A methionine on one of the target's strands offered a long, flexible, nonpolar side chain for a binder to gather around. The target was a BIG2 domain-containing protein from a Gemmatimonadota bacterium, possibly just one domain of it, and the binder was a nanobody. All structures and outcomes here came from computation, with effects judged by interface scores and never tested experimentally.

Target sequence: MMIPVAMSISISPAELSFTAIGQTASVVATVKDQNGAPMAAMIEWMTTDDSVVSISSEGPVSSITVTSVGTGTATIVASSYPVAVSAAVTVVQDSGATP

Starting nanobody sequence: EVQLAESGGGLVEPGGSLRLSCAASGRTFNIVIMGWGRQAPGKQRELVATITSEGTTTYVDSVKGRFTISRDNAKNTVYLQMNSLKPEDTAVYYCNAYEDIADPGLRYSWGQGTQVTVSS

The two are predicted to dock like this:
């Protein structure tokens, strides 16, 4: 029996665009083994700028909630040693211009 | 490959300070994020602080205002200044680094860890 080995990690969505502060989205990471099959793995999540986007990270979950907290850009990184993947986040504050 | 070496851990009384250092060596050209995580006994490793090559930092809420991460890009070294230490900061502290290798995204590495113990 072959033991699954983490060979790749993917993230969905790979881009998030928020139009207001306080919006949320789900982000899912998938780790695949040497055969390309999904596998259970510990996934560590981080944001590169917690003044722009926050994450709900309680342990090694494959899905997190991402929340816009400030305008700007940031990157969400999902890691399962030795591989990692990132998603780009852009937060703007739509002024609510209505026709 | 990137290799990470931590130092600066030790035993300190509550309210004390420590400064951790981590030197990256080997293939360091494309390290884009460095940081620190920690693992207390019986708990999962948590990220503590990160710093990008451009200087943007993040901190876990429990250490904001007490810990400061900094980076010397010329030496590929990251530092964690830990002030106002509390018993709940007791953990093995691990340095980490993320390398942009373009093809499969990022590669990340952890060091061997350095023990920090906050106890009276």
């Amino acid at each position: 029996m072959m033991i699954p080995v983490a060979m790749s990690i993917s993230i969905s969505p790979a881009e998030l665009s928020f139009t207001a502060i306080g919006q949320t989205a789900s982000v899912v990471a998938t780790v695949k083994d040497q055969n390309g099959a999904p596998m259970a793995a510990m996934i560590e999540w981080m944001t590169t700028d917690d003044s722009v986007v926050s994450i709900s990270s309680e342990g090694p979950v494959s899905s997190i909630t991402v929340t816009s907290v400030g305008t700007g850009t940031a990157t969400i990184v999902a890691s399962s040693y030795p591989v990692a993947v990132s998603a780009a986040v852009t937060v703007v504050q739509d002024s609510g211009a209505t026709p | 490959e990137v290799q990470l070496a931590e130092s600066g851990g030790g035993l300190v009384e509550p309210g004390g300070s420590l400064r951790l250092s981590c030197a990256a060596s080997g293939r360091t050209f494309n390290i884009v994020i460095m940081g620190w995580g920690r693992q207390a006994p019986g708990k999962q490793r948590e990220l503590v602080a990160t710093i990008t090559s451009e200087g943007t930092t993040t901190y876990v809420d429990s250490v904001k205002g007490r810990f400061t991460i900094s980076r010397d890009n010329a030496k590929n070294t990251v530092y964690l200044q830990m002030n106002s230490l509390k018993p709940e900061d007791t953990a093995v502290y691990y340095c980490n680094a993320y390398e942009d290798i373009a093809d499969p995204g990022l590669r990340y590495s952890w060091g061997q860890g350095t023990q920090v113990t906050v106890s009276s």

Residues were numbered sequentially along each chain, not by an antibody scheme. The binder's Ile33, Leu47, Thr50 and Tyr98 surrounded that methionine, Met46. Its CDR2 threonines lay against the target's Thr48, Asp49 and Asp50, while CDR3 ran alongside the target's Pro82 and Ala84. This design was the first running best.

Phenylalanine in place of the binder's Tyr98, in CDR3, was inferior by the score. The tyrosine had rested on the target's Met46, Val77 and Ala84 and hydrogen-bonded to Ser79. Removing only its hydroxyl left no reliable pose, suggesting that a ring alone was insufficient.

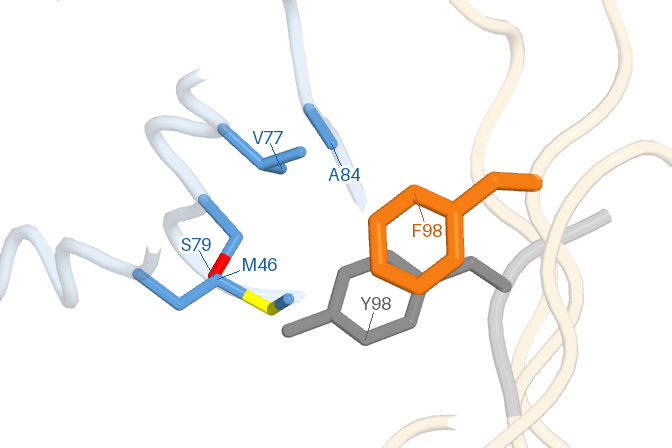
Phenylalanine (orange) in place of Tyr98 (gray), with the target's Met46, Val77, Ser79 and Ala84 in blue. Throughout, dashed lines are the polar contacts of just the one model drawn; the description keeps to bonds found in a majority of the models.

A design combining tryptophan in place of Tyr59, in CDR2, with arginine in place of Tyr108, in CDR3, scored as inferior. Tyr59 had only grazed the target's Asp50. Tyr108 had hydrogen-bonded to Glu44, leaned on Ser79 and Tyr81, and paired backbones with Pro82. The pose became uncertain, and neither edit could be singled out.

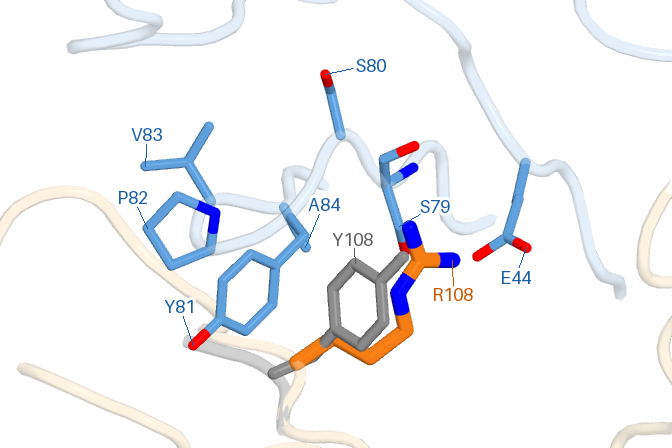
Arginine in place of Tyr108, overlaid on the earlier pose near the target's Glu44, Tyr81 and Pro82.

With leucine in place of Tyr98, the score was inferior to the running best's. Leucine kept nonpolar character for the target's Met46 and Val77 but lacked both ring and hydroxyl, and the binder could not be placed with confidence.

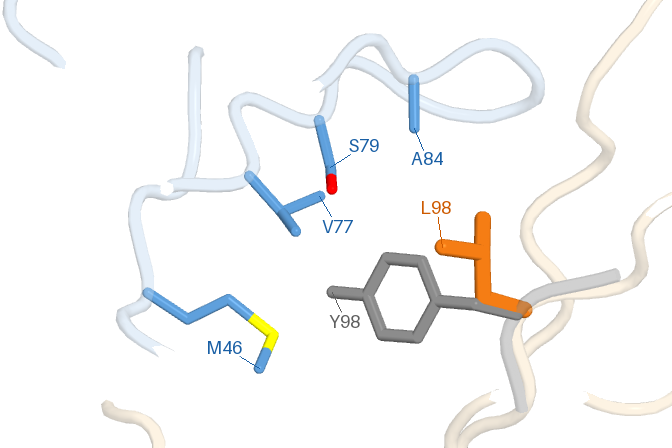
Leucine in place of Tyr98, overlaid on the earlier pose by the target's Met46, Val77 and Ser79.

Tryptophan in place of Tyr59 together with phenylalanine in place of Leu106, in CDR3, gave an inferior design. Leu106 had nestled against the target's Val77 and Ala84 and made a backbone hydrogen bond with the latter. No dependable pose emerged, but the pairing left the effect of a ring at 106 unknown.

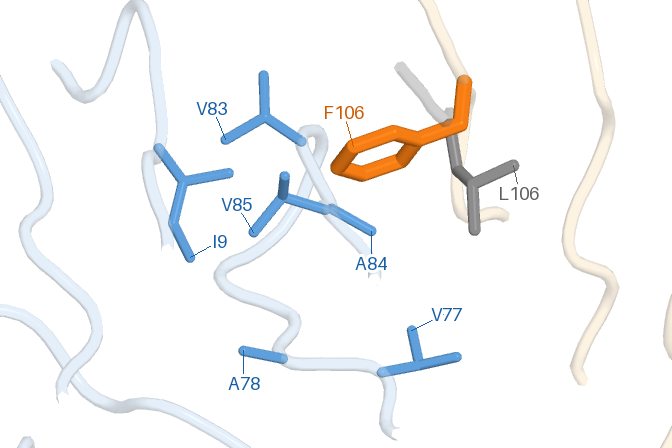
Phenylalanine in place of Leu106, overlaid on the earlier pose by the target's Val77 and Ala84.

On its own, tryptophan in place of Tyr59 was inferior by the score. Tyrosine's faint contact with the target's Asp50 did not explain why the pose became uncertain. This edit alone might have accounted for both paired results.

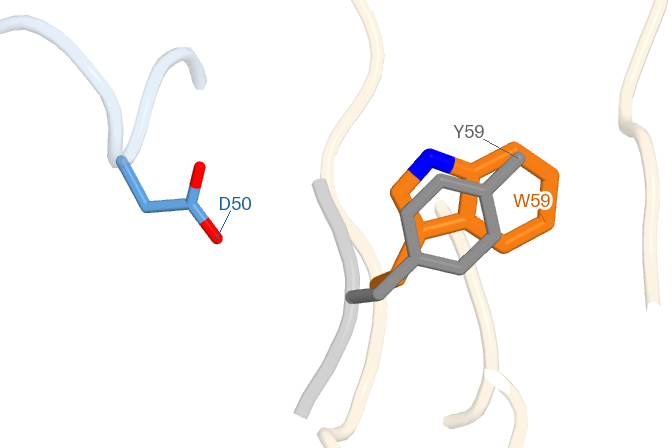
Tryptophan in place of Tyr59, near the target's Asp50.

The score rated glycine in place of Arg107, in CDR3, inferior. Arginine had only brushed the target's Pro82, yet the variant had no convincing pose. Glycine may have loosened the backbone between Leu106 and Tyr108, both hydrogen-bonded to the target.

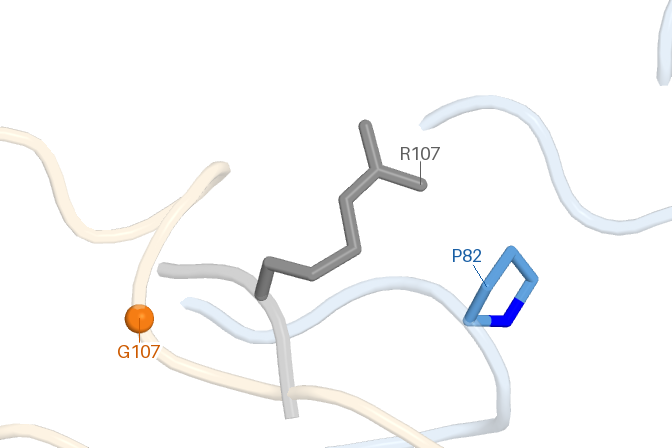
Glycine in place of Arg107, beside the target's Pro82.

Valine in place of Ile33, in CDR1, proved inferior. Isoleucine had reached the target's Met46 and Thr48. Valine, one carbon shorter, gave no settled pose, perhaps because it filled that space less well.

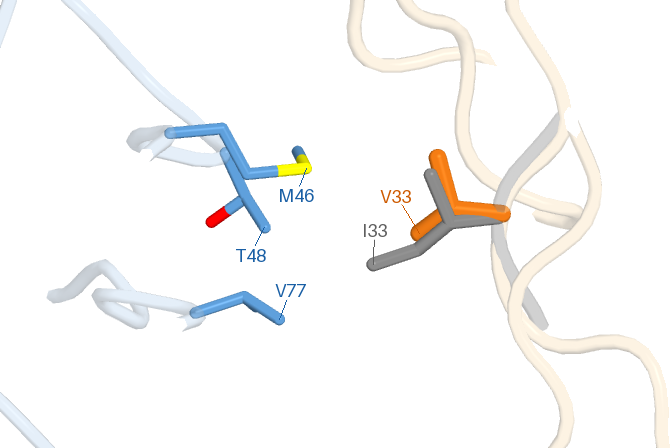
Valine in place of Ile33, overlaid on the earlier pose by the target's Met46 and Thr48.

Valine in place of Tyr108 was far superior by the score and became the running best. It gave up tyrosine's hydrogen bond to the target's Glu44 and its packing on Ser79 and Tyr81, but kept the backbone bond to Pro82 and now pressed against that proline. The binder's Tyr98 also lost its hydrogen bond to Ser79. A compact, branched side chain that favors an extended backbone plausibly suited this spot more than those polar contacts had.

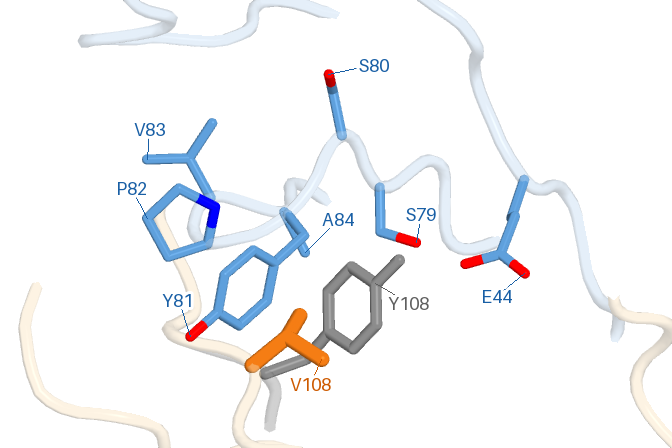
Valine in place of Tyr108, with the target's Glu44, Ser79, Tyr81 and Pro82.

On this new background, glycine in place of Arg107 was far inferior. A light touch on the target's Pro82 again gave way to an uncertain pose, so Val108 had not made glycine tolerable next door.

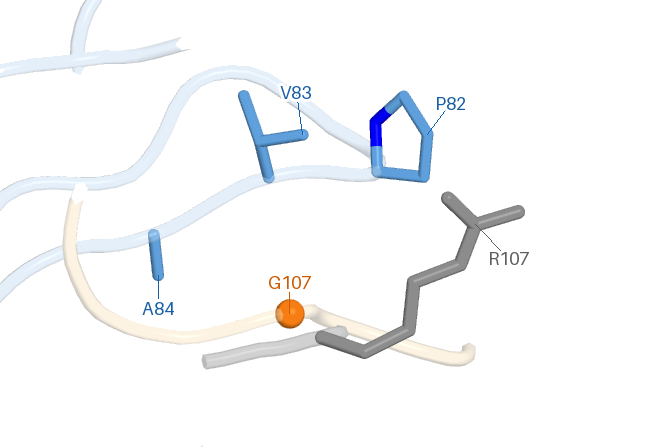
Glycine in place of Arg107, overlaid on the earlier pose by the target's Pro82, Val83 and Ala84.

Phenylalanine in place of Tyr98, retried alongside Val108, scored as far inferior. Tyrosine still covered the target's Met46, Val77 and Ala84, whereas phenylalanine yielded no trustworthy pose. The Ser79 hydrogen bond was already gone, so it could not explain the preference for the hydroxyl.

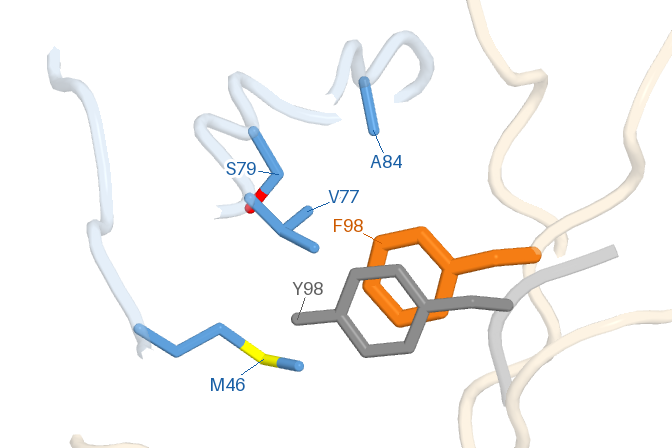
Phenylalanine in place of Tyr98, among the target's Met46, Val77, Ser79 and Ala84.

Pairing phenylalanine in place of Ile33 with valine in place of Arg107 made a far inferior design. The old residues had lain on the target's Met46 and skimmed Pro82, respectively, and the new pose was unreliable. The ring may have crowded Met46, but either edit could have been responsible.

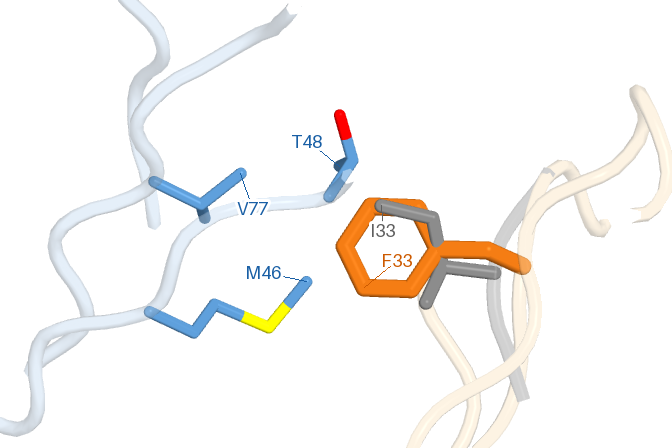
Phenylalanine in place of Ile33, overlaid on the earlier pose by the target's Met46, Thr48 and Val77.

By the score, valine in place of Thr50, in CDR2, was far inferior. Both residues contacted the target's Met46, but the binder's Thr58 now lost its hold on Thr47, Thr48 and Asp49. Exchanging a hydroxyl for a methyl apparently disturbed how CDR2 sat.

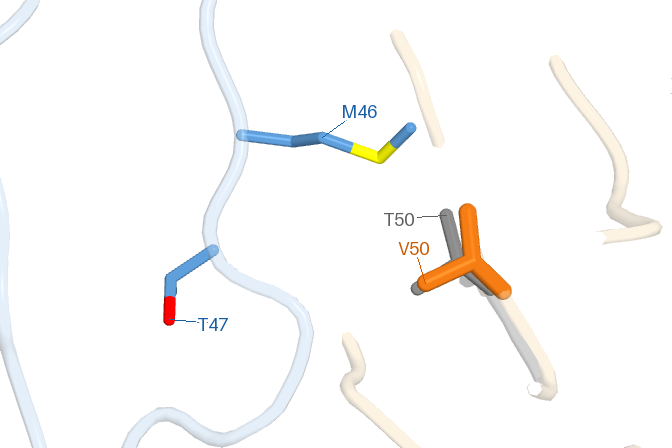
Valine in place of Thr50, beside the target's Met46 and Thr47.

Alanine in place of Thr56, in CDR2, plus alanine in place of Arg107 came out far inferior. Trimming both side chains, one resting on the target's Asp49 and one just reaching Pro82, left the pose in doubt. Their effects could not be separated.

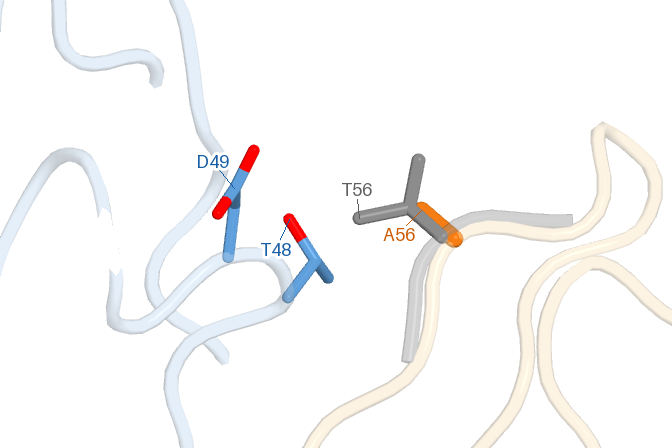
Alanine in place of Thr56, overlaid on the earlier pose by the target's Thr48 and Asp49.

Proline in place of Val32, in CDR1, with glycine in place of Pro104, in CDR3, was superior by the score, and both were carried forward. Neither position touched the target consistently, before or after. The binder's Ile33 regained contact with the target's Thr48, while Thr58 lost Thr47 and Asp50. Altered loop shape was a possible cause, with neither edit creditable alone.

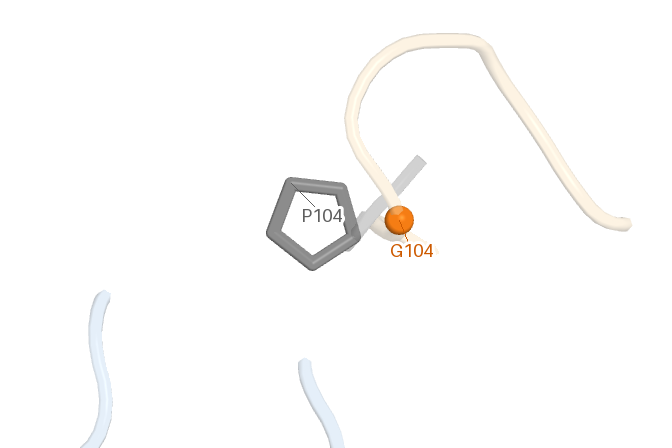
Glycine in place of Pro104, with no target residue near enough to draw.

Valine in place of Thr56 scored about level with the running best and was not kept. It lay against the target's Asp49 as threonine had, suggesting that this contact did not need the hydroxyl.

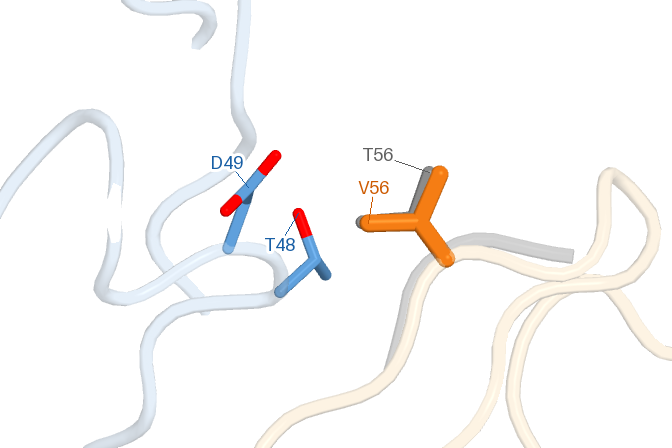
Valine in place of Thr56, by the target's Thr48 and Asp49.

The design with leucine in place of Gly105, in CDR3, was superior and took over as the running best. Glycine had grazed the target's Ala84, and leucine only lightly met Ala84 and Ile9. However, the binder's Gly104 gained backbone hydrogen bonds to the target's Ser86, and Leu106 recovered contact with Val77. Leucine probably helped by steadying the loop along the strand.

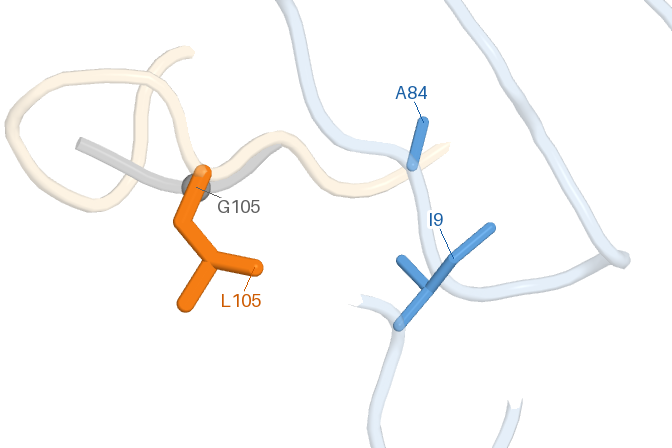
Leucine in place of Gly105, near the target's Ile9 and Ala84.

Proline in place of Arg107 was far inferior by the score. Arginine's contact with the target's Pro82 had been marginal, yet no credible pose remained. Proline, like glycine, tends to disrupt strands, so both may have upset the neighboring backbone pairing.

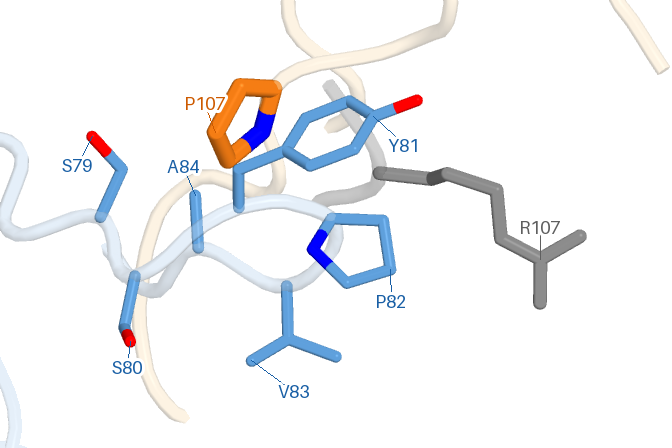
Proline in place of Arg107, overlaid on the earlier pose by the target's Pro82, Val83 and Ala84.

Asparagine in place of Leu106 drew a far inferior score. Leucine had covered the target's Val77 and Ala84 while bonding to the latter's backbone. The variant had no secure pose, probably because a polar amide suited this nonpolar patch poorly.

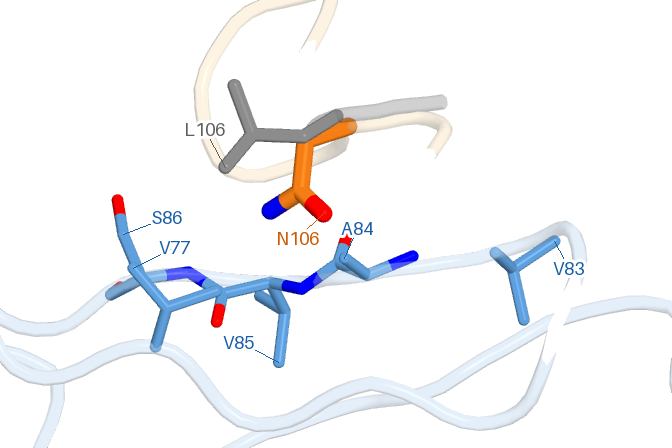
Asparagine in place of Leu106, overlaid on the earlier pose by the target's Val77, Ala84 and Ser86.

The overall best design carried Pro32, Gly104, Leu105 and Val108. It was far superior to the start by the score, although its predicted interface was only moderately confident.

Final nanobody sequence: EVQLAESGGGLVEPGGSLRLSCAASGRTFNIPIMGWGRQAPGKQRELVATITSEGTTTYVDSVKGRFTISRDNAKNTVYLQMNSLKPEDTAVYYCNAYEDIADGLLRVSWGQGTQVTVSS

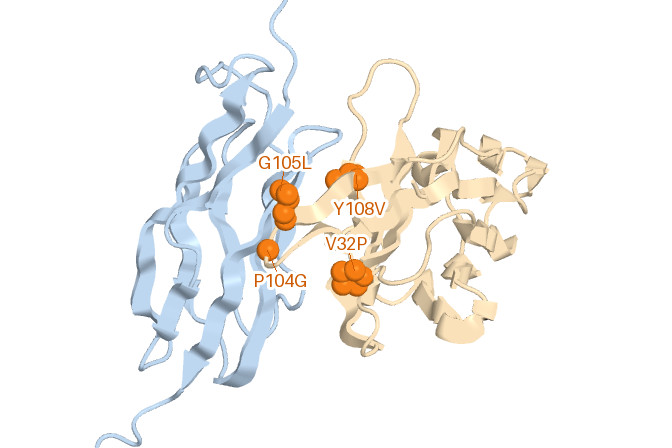
The final complex, with the target pale blue, the binder pale orange and the changed side chains as orange spheres.

The predictions favored a CDR3 paired with the target's backbone, through Gly104 to Ser86, Leu106 to Ala84 and Val108 to Pro82. They preferred compact valine at 108, finally against the target's Tyr81 and Pro82, nonpolar leucine at 106 over Val77 and Ala84, and leucine over glycine at 105. Around the target's Met46, they favored isoleucine at 33, threonine at 50 and tyrosine at 98. The binder's Thr52, Thr56 and Thr58 covered the target's Thr48 and Asp49, with valine tolerated at 56. Its Leu47 on Met46, Trp110 on Tyr81 and Lys64 salt bridge to Asp50 persisted untested. The predictions argued against glycine or proline at 107, asparagine at 106, tryptophan at 59, valine at 33 or 50, and phenylalanine or leucine at 98.